Biochemist: What surface of the target does the binder cover?

Structural biologist: A patch of helices and adjoining loops, including the C-terminal tail, on an acyl-CoA thioester hydrolase from Desulfovibrionales. The binder is a nanobody. Every structure and outcome here is computed, with a model's assessment of the interface standing in for an assay.

Biochemist: The target's sequence is: MPKLSENFPQPEVWHKHKVFYGETDAMGVVYYANYLKWFEIARNTYISQQGLTYSEIEAKGVFLPVREAHCRYYKPAHFDEIIYIRAAISEWKRASFKFIYEITNYEKSIVLALGYTVHPCVDKKGKPIAVPSWLKQACTIT

The starting nanobody is: DVQLQASGGGSVQAGGSLRLSCVASQNLDSLNSMGWYRQVPGSQRERVALIVQEVTFDAGSVEGRFTISRDNAKNSIYLQMNNLKPEDSAVYYCRALARGIYWGQGTQVTVSS

Folding the sequences together gives this model.
Amino acid sequence: MPKLSENFPQPEVWHKHKVFYGETDAMGVVYYANYLKWFEIARNTYISQQGLTYSEIEAKGVFLPVREAHCRYYKPAHFDEIIYIRAAISEWKRASFKFIYEITNYEKSIVLALGYTVHPCVDKKGKPIAVPSWLKQACTIT
Amino acid sequence: DVQLQASGGGSVQAGGSLRLSCVASQNLDSLNSMGWYRQVPGSQRERVALIVQEVTFDAGSVEGRFTISRDNAKNSIYLQMNNLKPEDSAVYYCRALARGIYWGQGTQVTVSS
Repeated sequence: MPKLSENFPQPEVWHKHKVFYGETDAMGVVYYANYLKWFEIARNTYISQQGLTYSEIEAKGVFLPVREAHCRYYKPAHFDEIIYIRAAISEWKRASFKFIYEITNYEKSIVLALGYTVHPCVDKKGKPIAVPSWLKQACTIT
Repeated sequence: DVQLQASGGGSVQAGGSLRLSCVASQNLDSLNSMGWYRQVPGSQRERVALIVQEVTFDAGSVEGRFTISRDNAKNSIYLQMNNLKPEDSAVYYCRALARGIYWGQGTQVTVSS
């Protein structure tokens, strides 16, 4: 069983989520695709913590689609459980960046899933652009 | 720690203007961002404006009436508030984001109709 990262990138967020019945399958465990939705929710929480919204970033002409998504499932989540989704940006490249995620039980003692998403920065036409310095500054501890 | 000192609040009639100031204890380029938030009793703090480097973001709720700016030489940010409305009455706080979130003390803005 993986352990929580001791040196998780900063800044980070912990998004608290209660598992709804509609997120589970007939066996009472969370359907695998919902973990990707939880990643998205955690990214929104992350960006809000920096004082921004995705709409505001897009209004500056910067679009951040998902190029890659990865989730590894270690222990199932069940209906009515409280879980945490931990998220942070782990890597900056010239024209992209990577979010990483750890999903835990309520006590933050057990890893349920690990994952990442990779986000190119693109303009309105979908062409790659460099990560704006202000976006990196907003999300980097100096 | 980042120390923040906000000032410039006061009472003004609707349609009037005020300029808020916030002085940081360190160079602004060493911070992730700075911003202005406001709070009325019983509600959460609402972001009014944010500045990252020279790029600004304004809340839709202020309808373009407020302008955030910075002066690195004075380690300061400002909020120019024009055409003030009674619903803008609140305690205004400056915030710095760095390794943590740091808040200045509030400054009261009261807009009478």

Numbering runs sequentially along each chain, with no antibody scheme. What does L31→F in the binder's CDR1 do?

Structural biologist: It is predicted to be harmless, with no real gain. Either residue hydrogen-bonds to target Q137 through its backbone, which probably makes the side chain secondary. The starting design remains the running best.

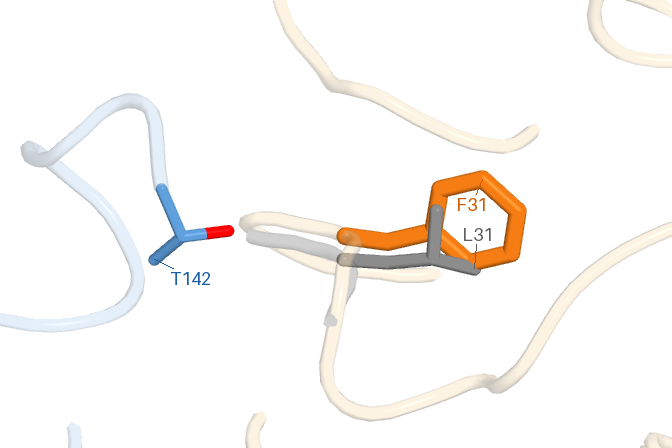
L31→F near target T142, with the old side chain gray, the new one orange and target residues blue. These views use one predicted model apiece and draw its polar contacts as dashes; the discussion ignores those that don't recur across predictions.

Biochemist: What about N32→A + Q53→T, in CDR1 and CDR2?

Structural biologist: This mutant is predicted to be tolerated, leaving the running best in place. Alanine still touches target A138 but gives up asparagine's hydrogen bonds to the target's Q137 and T140 backbone. Threonine touches target Q137 but loses glutamine's bonds to S133 and W134. The contacts don't explain why these losses cost so little.

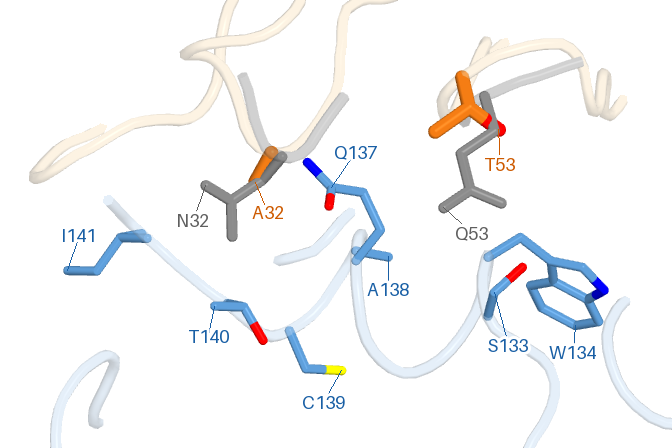
N32→A + Q53→T with target S133, W134 and Q137 through I141.

Biochemist: And Q53→Y + R99→Y, the latter in CDR3?

Structural biologist: The pair is predicted to be harmful and is dropped. Binder Y53 lies against the same target residues as glutamine, but trades hydrogen bonds with S133 and W134 for bonding to Q137. Binder Y99 touches target I141, as arginine does. Either mutation could be responsible.

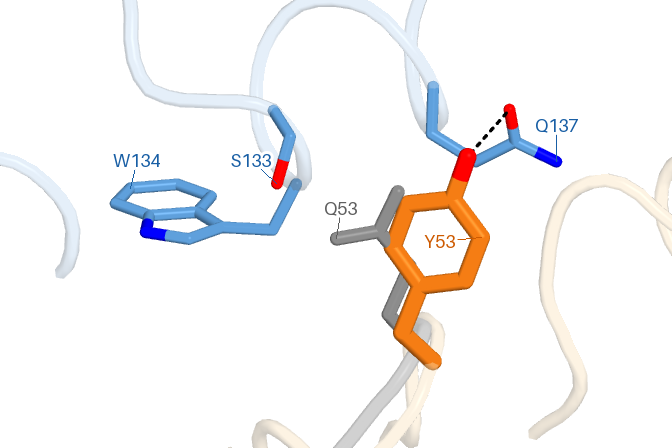
Q53→Y with target S133, W134 and Q137.

Biochemist: How does S30→T + F57→Y fare?

Structural biologist: It is predicted to be severely damaging, and the model cannot place the binder reliably. In the running best, binder S30 bonds through its backbone to target T142, while F57 in CDR2 nestles among target L52, E56, K60 and W134. An added hydroxyl may fit that greasy pocket poorly, though this mutant doesn't isolate it.

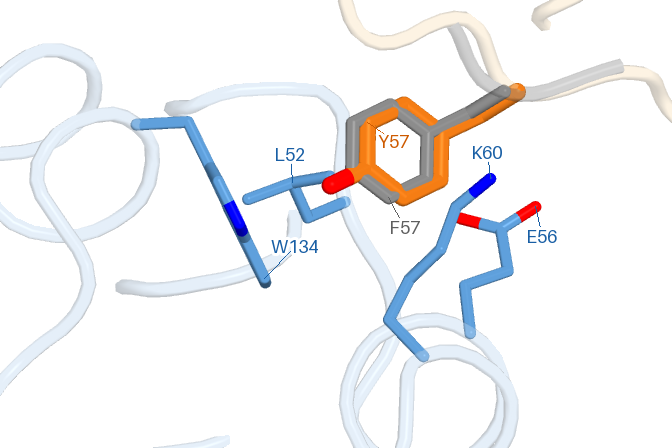
F57→Y with target L52, E56, K60 and W134.

Biochemist: What happens with L50→R in CDR2?

Structural biologist: That mutation alone is predicted to be very harmful, leaving no trustworthy binding arrangement. The binder's leucine rests against target G51 and L52. I infer that this close, nonpolar contact cannot accommodate a long, charged side chain.

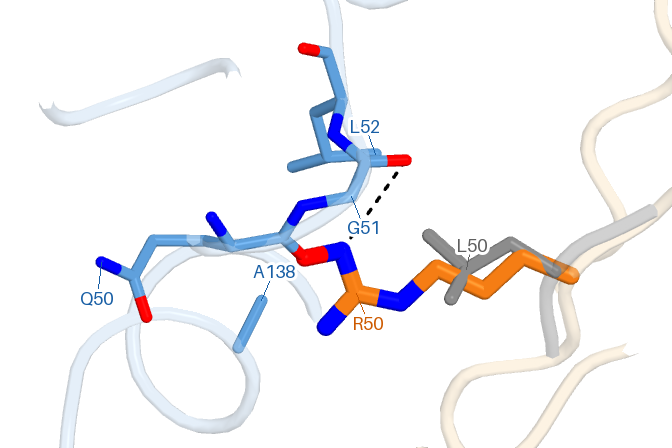
L50→R with target Q50, G51, L52 and A138.

Biochemist: And V55→E + L97→K, in CDR2 and CDR3?

Structural biologist: Together they are predicted to be advantageous, and this becomes the running best. Binder E55 keeps valine's contact with target W134 and turns a simple touch on K60 into a salt bridge. Where leucine only leans on target Q50, K97 hydrogen-bonds to it and to the backbone of A138 and T140. Binder N32 also gains bonds to target T142 as S30 loses its own. Both mutations supply complementary polar groups, so the credit cannot be divided.

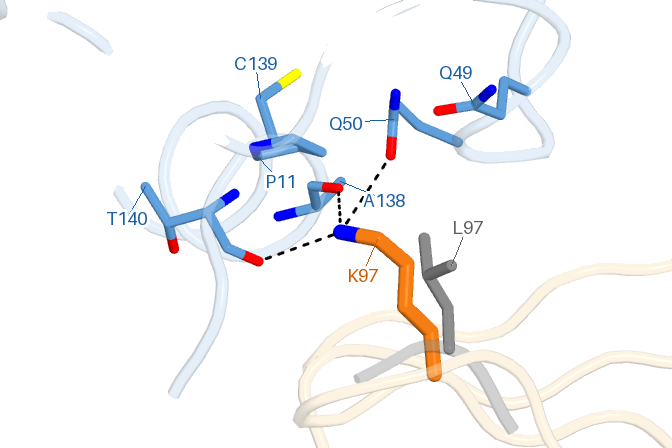
L97→K with target P11, Q49, Q50, A138, C139 and T140.

Biochemist: On that background, what does N32→L + Q53→T do?

Structural biologist: It is predicted to be damaging, so the running best stands. Leucine contacts the target's tail, but its side chain cannot reproduce asparagine's hydrogen bonds to Q137, T140 and T142. Binder T53 only grazes target S133, W134 and Q137. Since Q53→T appears in a tolerated mutant earlier, I suspect position 32, although the background differs too.

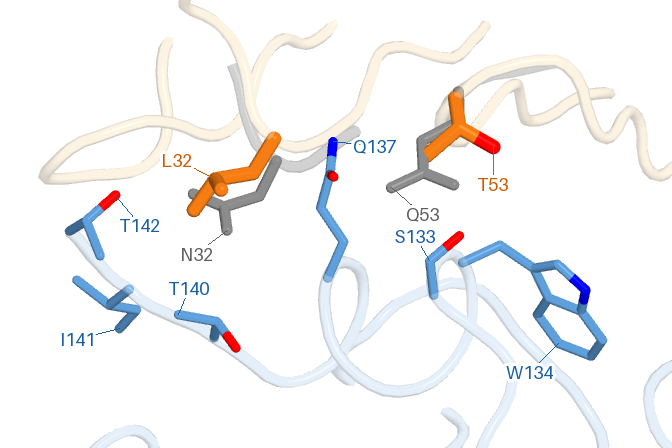
N32→L + Q53→T with target S133, W134, Q137 and T140 through T142.

Biochemist: What about N32→T + V52→L?

Structural biologist: This one is predicted to be harmful and is set aside. Binder T32 has a backbone bond to target Q137 but lacks asparagine's bonds to T140 and T142. The binder's new leucine, in CDR2, keeps target W134 and A138 while exchanging Q137 for target L52. Binder K97 also loses its bond to target T140. A thinner network around the tail is a plausible cause.

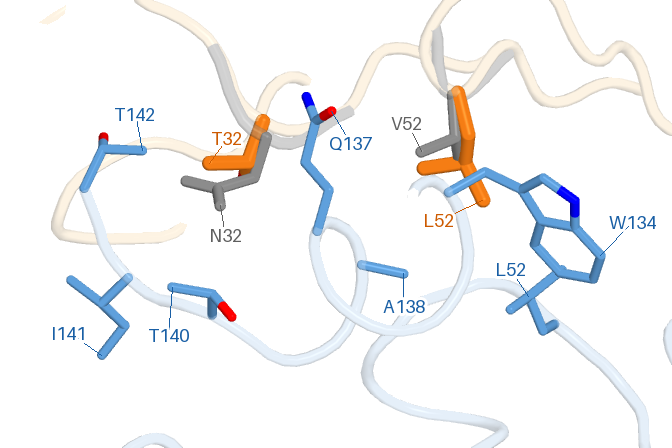
N32→T + V52→L with target L52, W134, Q137, A138 and T140 through T142.

Biochemist: And E55→K + T56→N?

Structural biologist: The mutant is predicted to be strongly damaging. Binder N56 preserves threonine's backbone bond to target K60, and K55 still touches target W134, but the salt bridge disappears. Putting a positive charge near target K60 is the likelier problem.

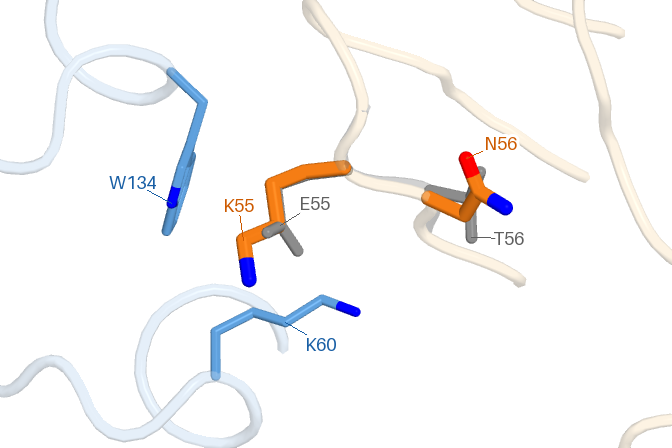
E55→K + T56→N with target K60 and W134.

Biochemist: How about Q53→E by itself?

Structural biologist: It is predicted to be tolerated, without displacing the running best. Glutamate has nearly glutamine's shape, and it retains the hydrogen bonds to target S133 and the W134 backbone, along with contact with Q137. The added charge seems to matter little.

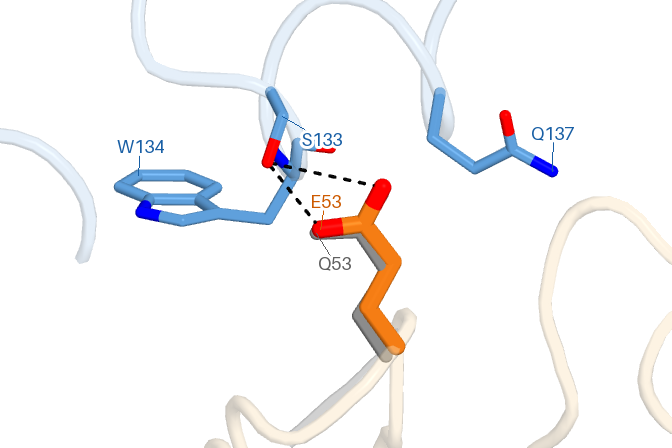
Q53→E with target S133, W134 and Q137.

Biochemist: What comes of L50→W + E55→K?

Structural biologist: That combination is predicted to be highly harmful, and no dependable complex emerges. Tryptophan may be too bulky for leucine's place against target G51 and L52, while lysine removes the acid that pairs with target K60. Either could suffice.

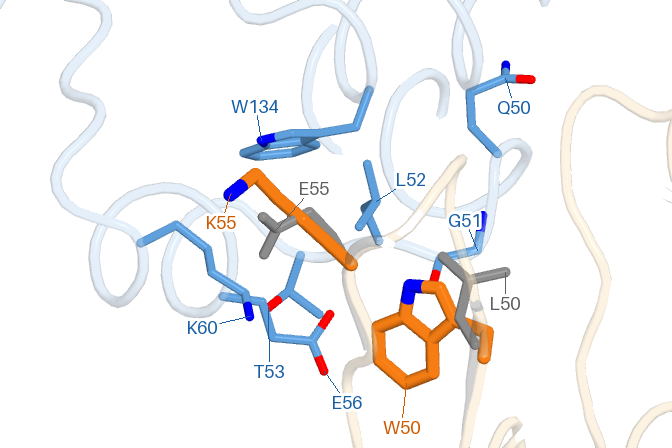
L50→W + E55→K, overlaid on the earlier design's pose, with target Q50 through T53, E56, K60 and W134.

Biochemist: And M34→V in CDR1?

Structural biologist: It is predicted to be helpful and gives a new running best. Neither side chain makes lasting contact with the target. Elsewhere, binder N32 and Q53 gain hydrogen bonds to target Q137, and binder R95 to the target's Q50 backbone, while binder R99 slips off target I141. Valine may act indirectly, settling the loops from within the nanobody.

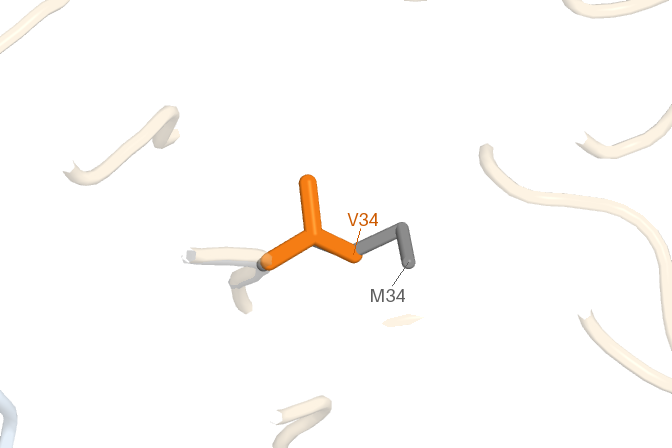
M34→V, with no target residue close enough to be drawn.

Biochemist: What does N32→D + L50→P do?

Structural biologist: It is predicted to be very damaging, with the binder's placement left uncertain. Aspartate lacks the amide donor that asparagine offers the target's Q137 and T140 backbone. Proline could distort the binder's strand where leucine meets target G51 and L52. The two effects can't be separated.

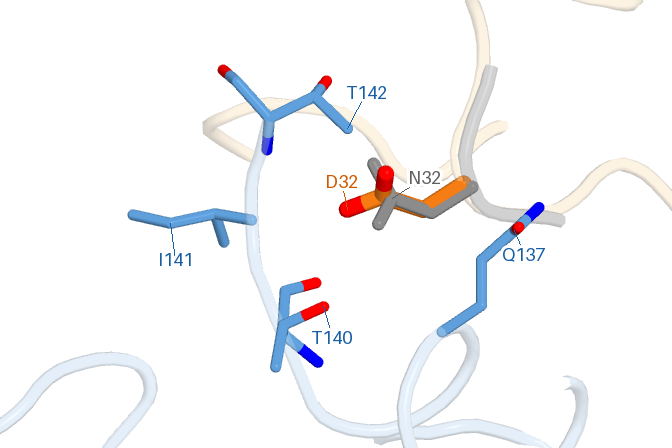
N32→D, overlaid on the earlier design's pose, with target Q137 and T140 through T142.

Biochemist: And Q53→W + R95→Q?

Structural biologist: These are predicted to be strongly harmful together. Tryptophan still lies against target S133, W134 and Q137, but without glutamine's hydrogen bonds. In CDR3, binder R95 reaches the target's Q49 and Q50 backbone, whereas the shorter glutamine holds no contact. Binder K97 also lets go of target T140. Lost polar contacts at both sites probably contribute.

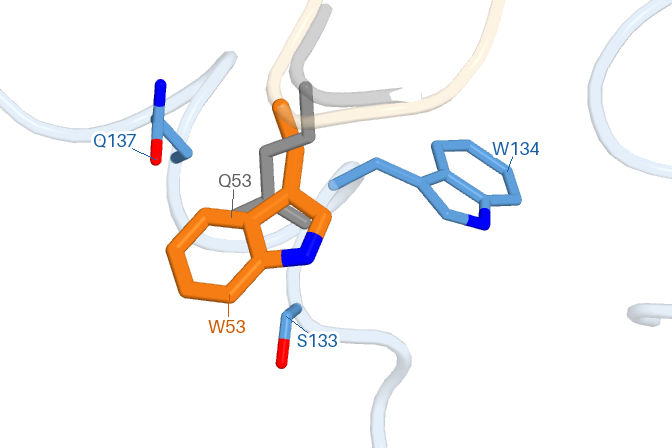
Q53→W with target S133, W134 and Q137.

Biochemist: How does F57→I + K97→A turn out?

Structural biologist: It is predicted to be severely damaging, and the model finds no convincing fit. Isoleucine replaces the flat ring lying among target L52, E56, K60 and W134. Alanine cannot make lysine's bonds to target Q50, A138 and T140. Both losses could matter.

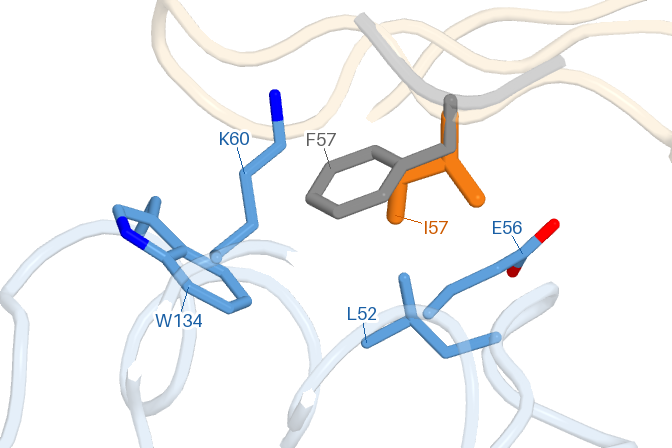
F57→I, overlaid on the earlier design's pose, with target L52, E56, K60 and W134.

Biochemist: What about A98→S + R99→S in CDR3?

Structural biologist: This mutant is predicted to be advantageous and takes over as the running best. The old residues only brush target I141 and T142, as S99 still does. Binder S98 now forms a backbone-to-backbone hydrogen bond with target T142, and binder N32 adds a bond to target T140. The serines may let the loop sit closer to the tail, though neither is isolated.

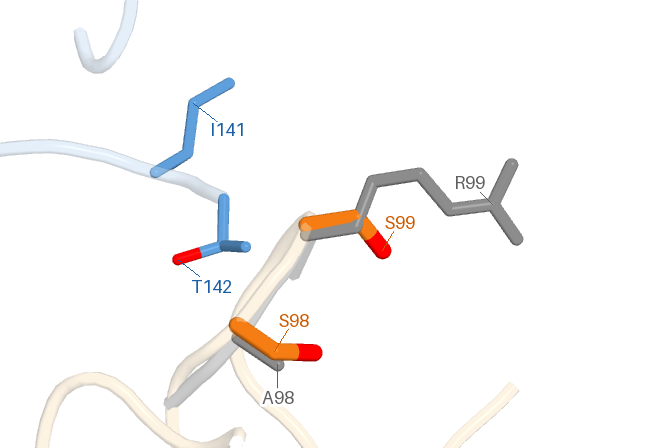
A98→S + R99→S with target I141 and T142.

Biochemist: And N32→S + R95→Q?

Structural biologist: The pair is predicted to be harmful and is not kept. Of asparagine's network with the target's tail, serine retains just the backbone bond to Q137. Binder Q95 again loses the target's Q49 and Q50 backbone, and binder K97 loses target T140. Both replacements may be too short.

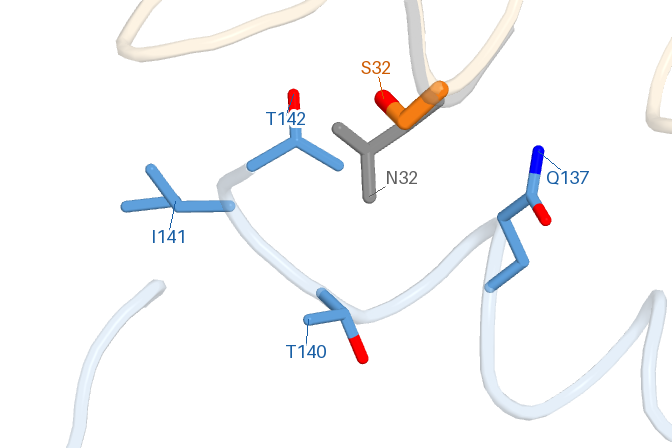
N32→S with target Q137 and T140 through T142.

Biochemist: What does L31→S + F57→Y do?

Structural biologist: It is predicted to be very harmful, with no reliable placement of the binder. Binder L31 scarcely reaches target Q137, whereas F57 sits among target L52, E56, K60 and W134. Both mutants carrying F57→Y fare this way, which points toward the tyrosine without proving it.

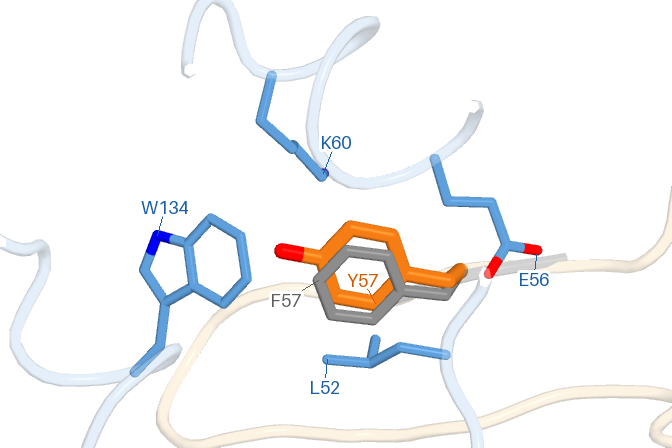
F57→Y, overlaid on the earlier design's pose, with target L52, E56, K60 and W134.

Biochemist: Which design is best overall?

Structural biologist: The one carrying M34→V + V55→E + L97→K + A98→S + R99→S. It is predicted to be far better than the start, with a confidently modelled interface.

Its sequence is: DVQLQASGGGSVQAGGSLRLSCVASQNLDSLNSVGWYRQVPGSQRERVALIVQEETFDAGSVEGRFTISRDNAKNSIYLQMNNLKPEDSAVYYCRAKSSGIYWGQGTQVTVSS

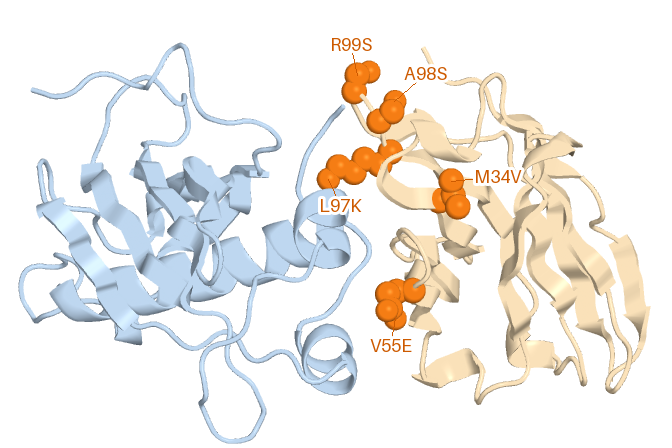
The final complex, with the target pale blue, the binder pale orange and side chains that differ from the start as orange spheres.

Biochemist: So what does this target want from a binder?

Structural biologist: The predictions favor a nonpolar center ringed by polar contacts. Binder L50, V52 and F57 cover the patch around target G51, L52, W134 and A138. Beside it, an acid at binder 55 pairs with target K60, and framework R47 with target E56, though R47 is never varied.

Long donors at binder 95 and 97 reach target Q49 and Q50, with K97 also bonding to the A138 and T140 backbone. Asparagine at binder 32 engages the tail in the improved designs, and glutamine or glutamate suits 53. Valine at 34 and the serines at 98 and 99 appear to help by positioning the loops.

The predictions argue against arginine at binder 50 and, less directly because the mutations come in pairs, against tryptophan or proline there, lysine at 55, aromatics at 53, shortening R95 and replacing F57.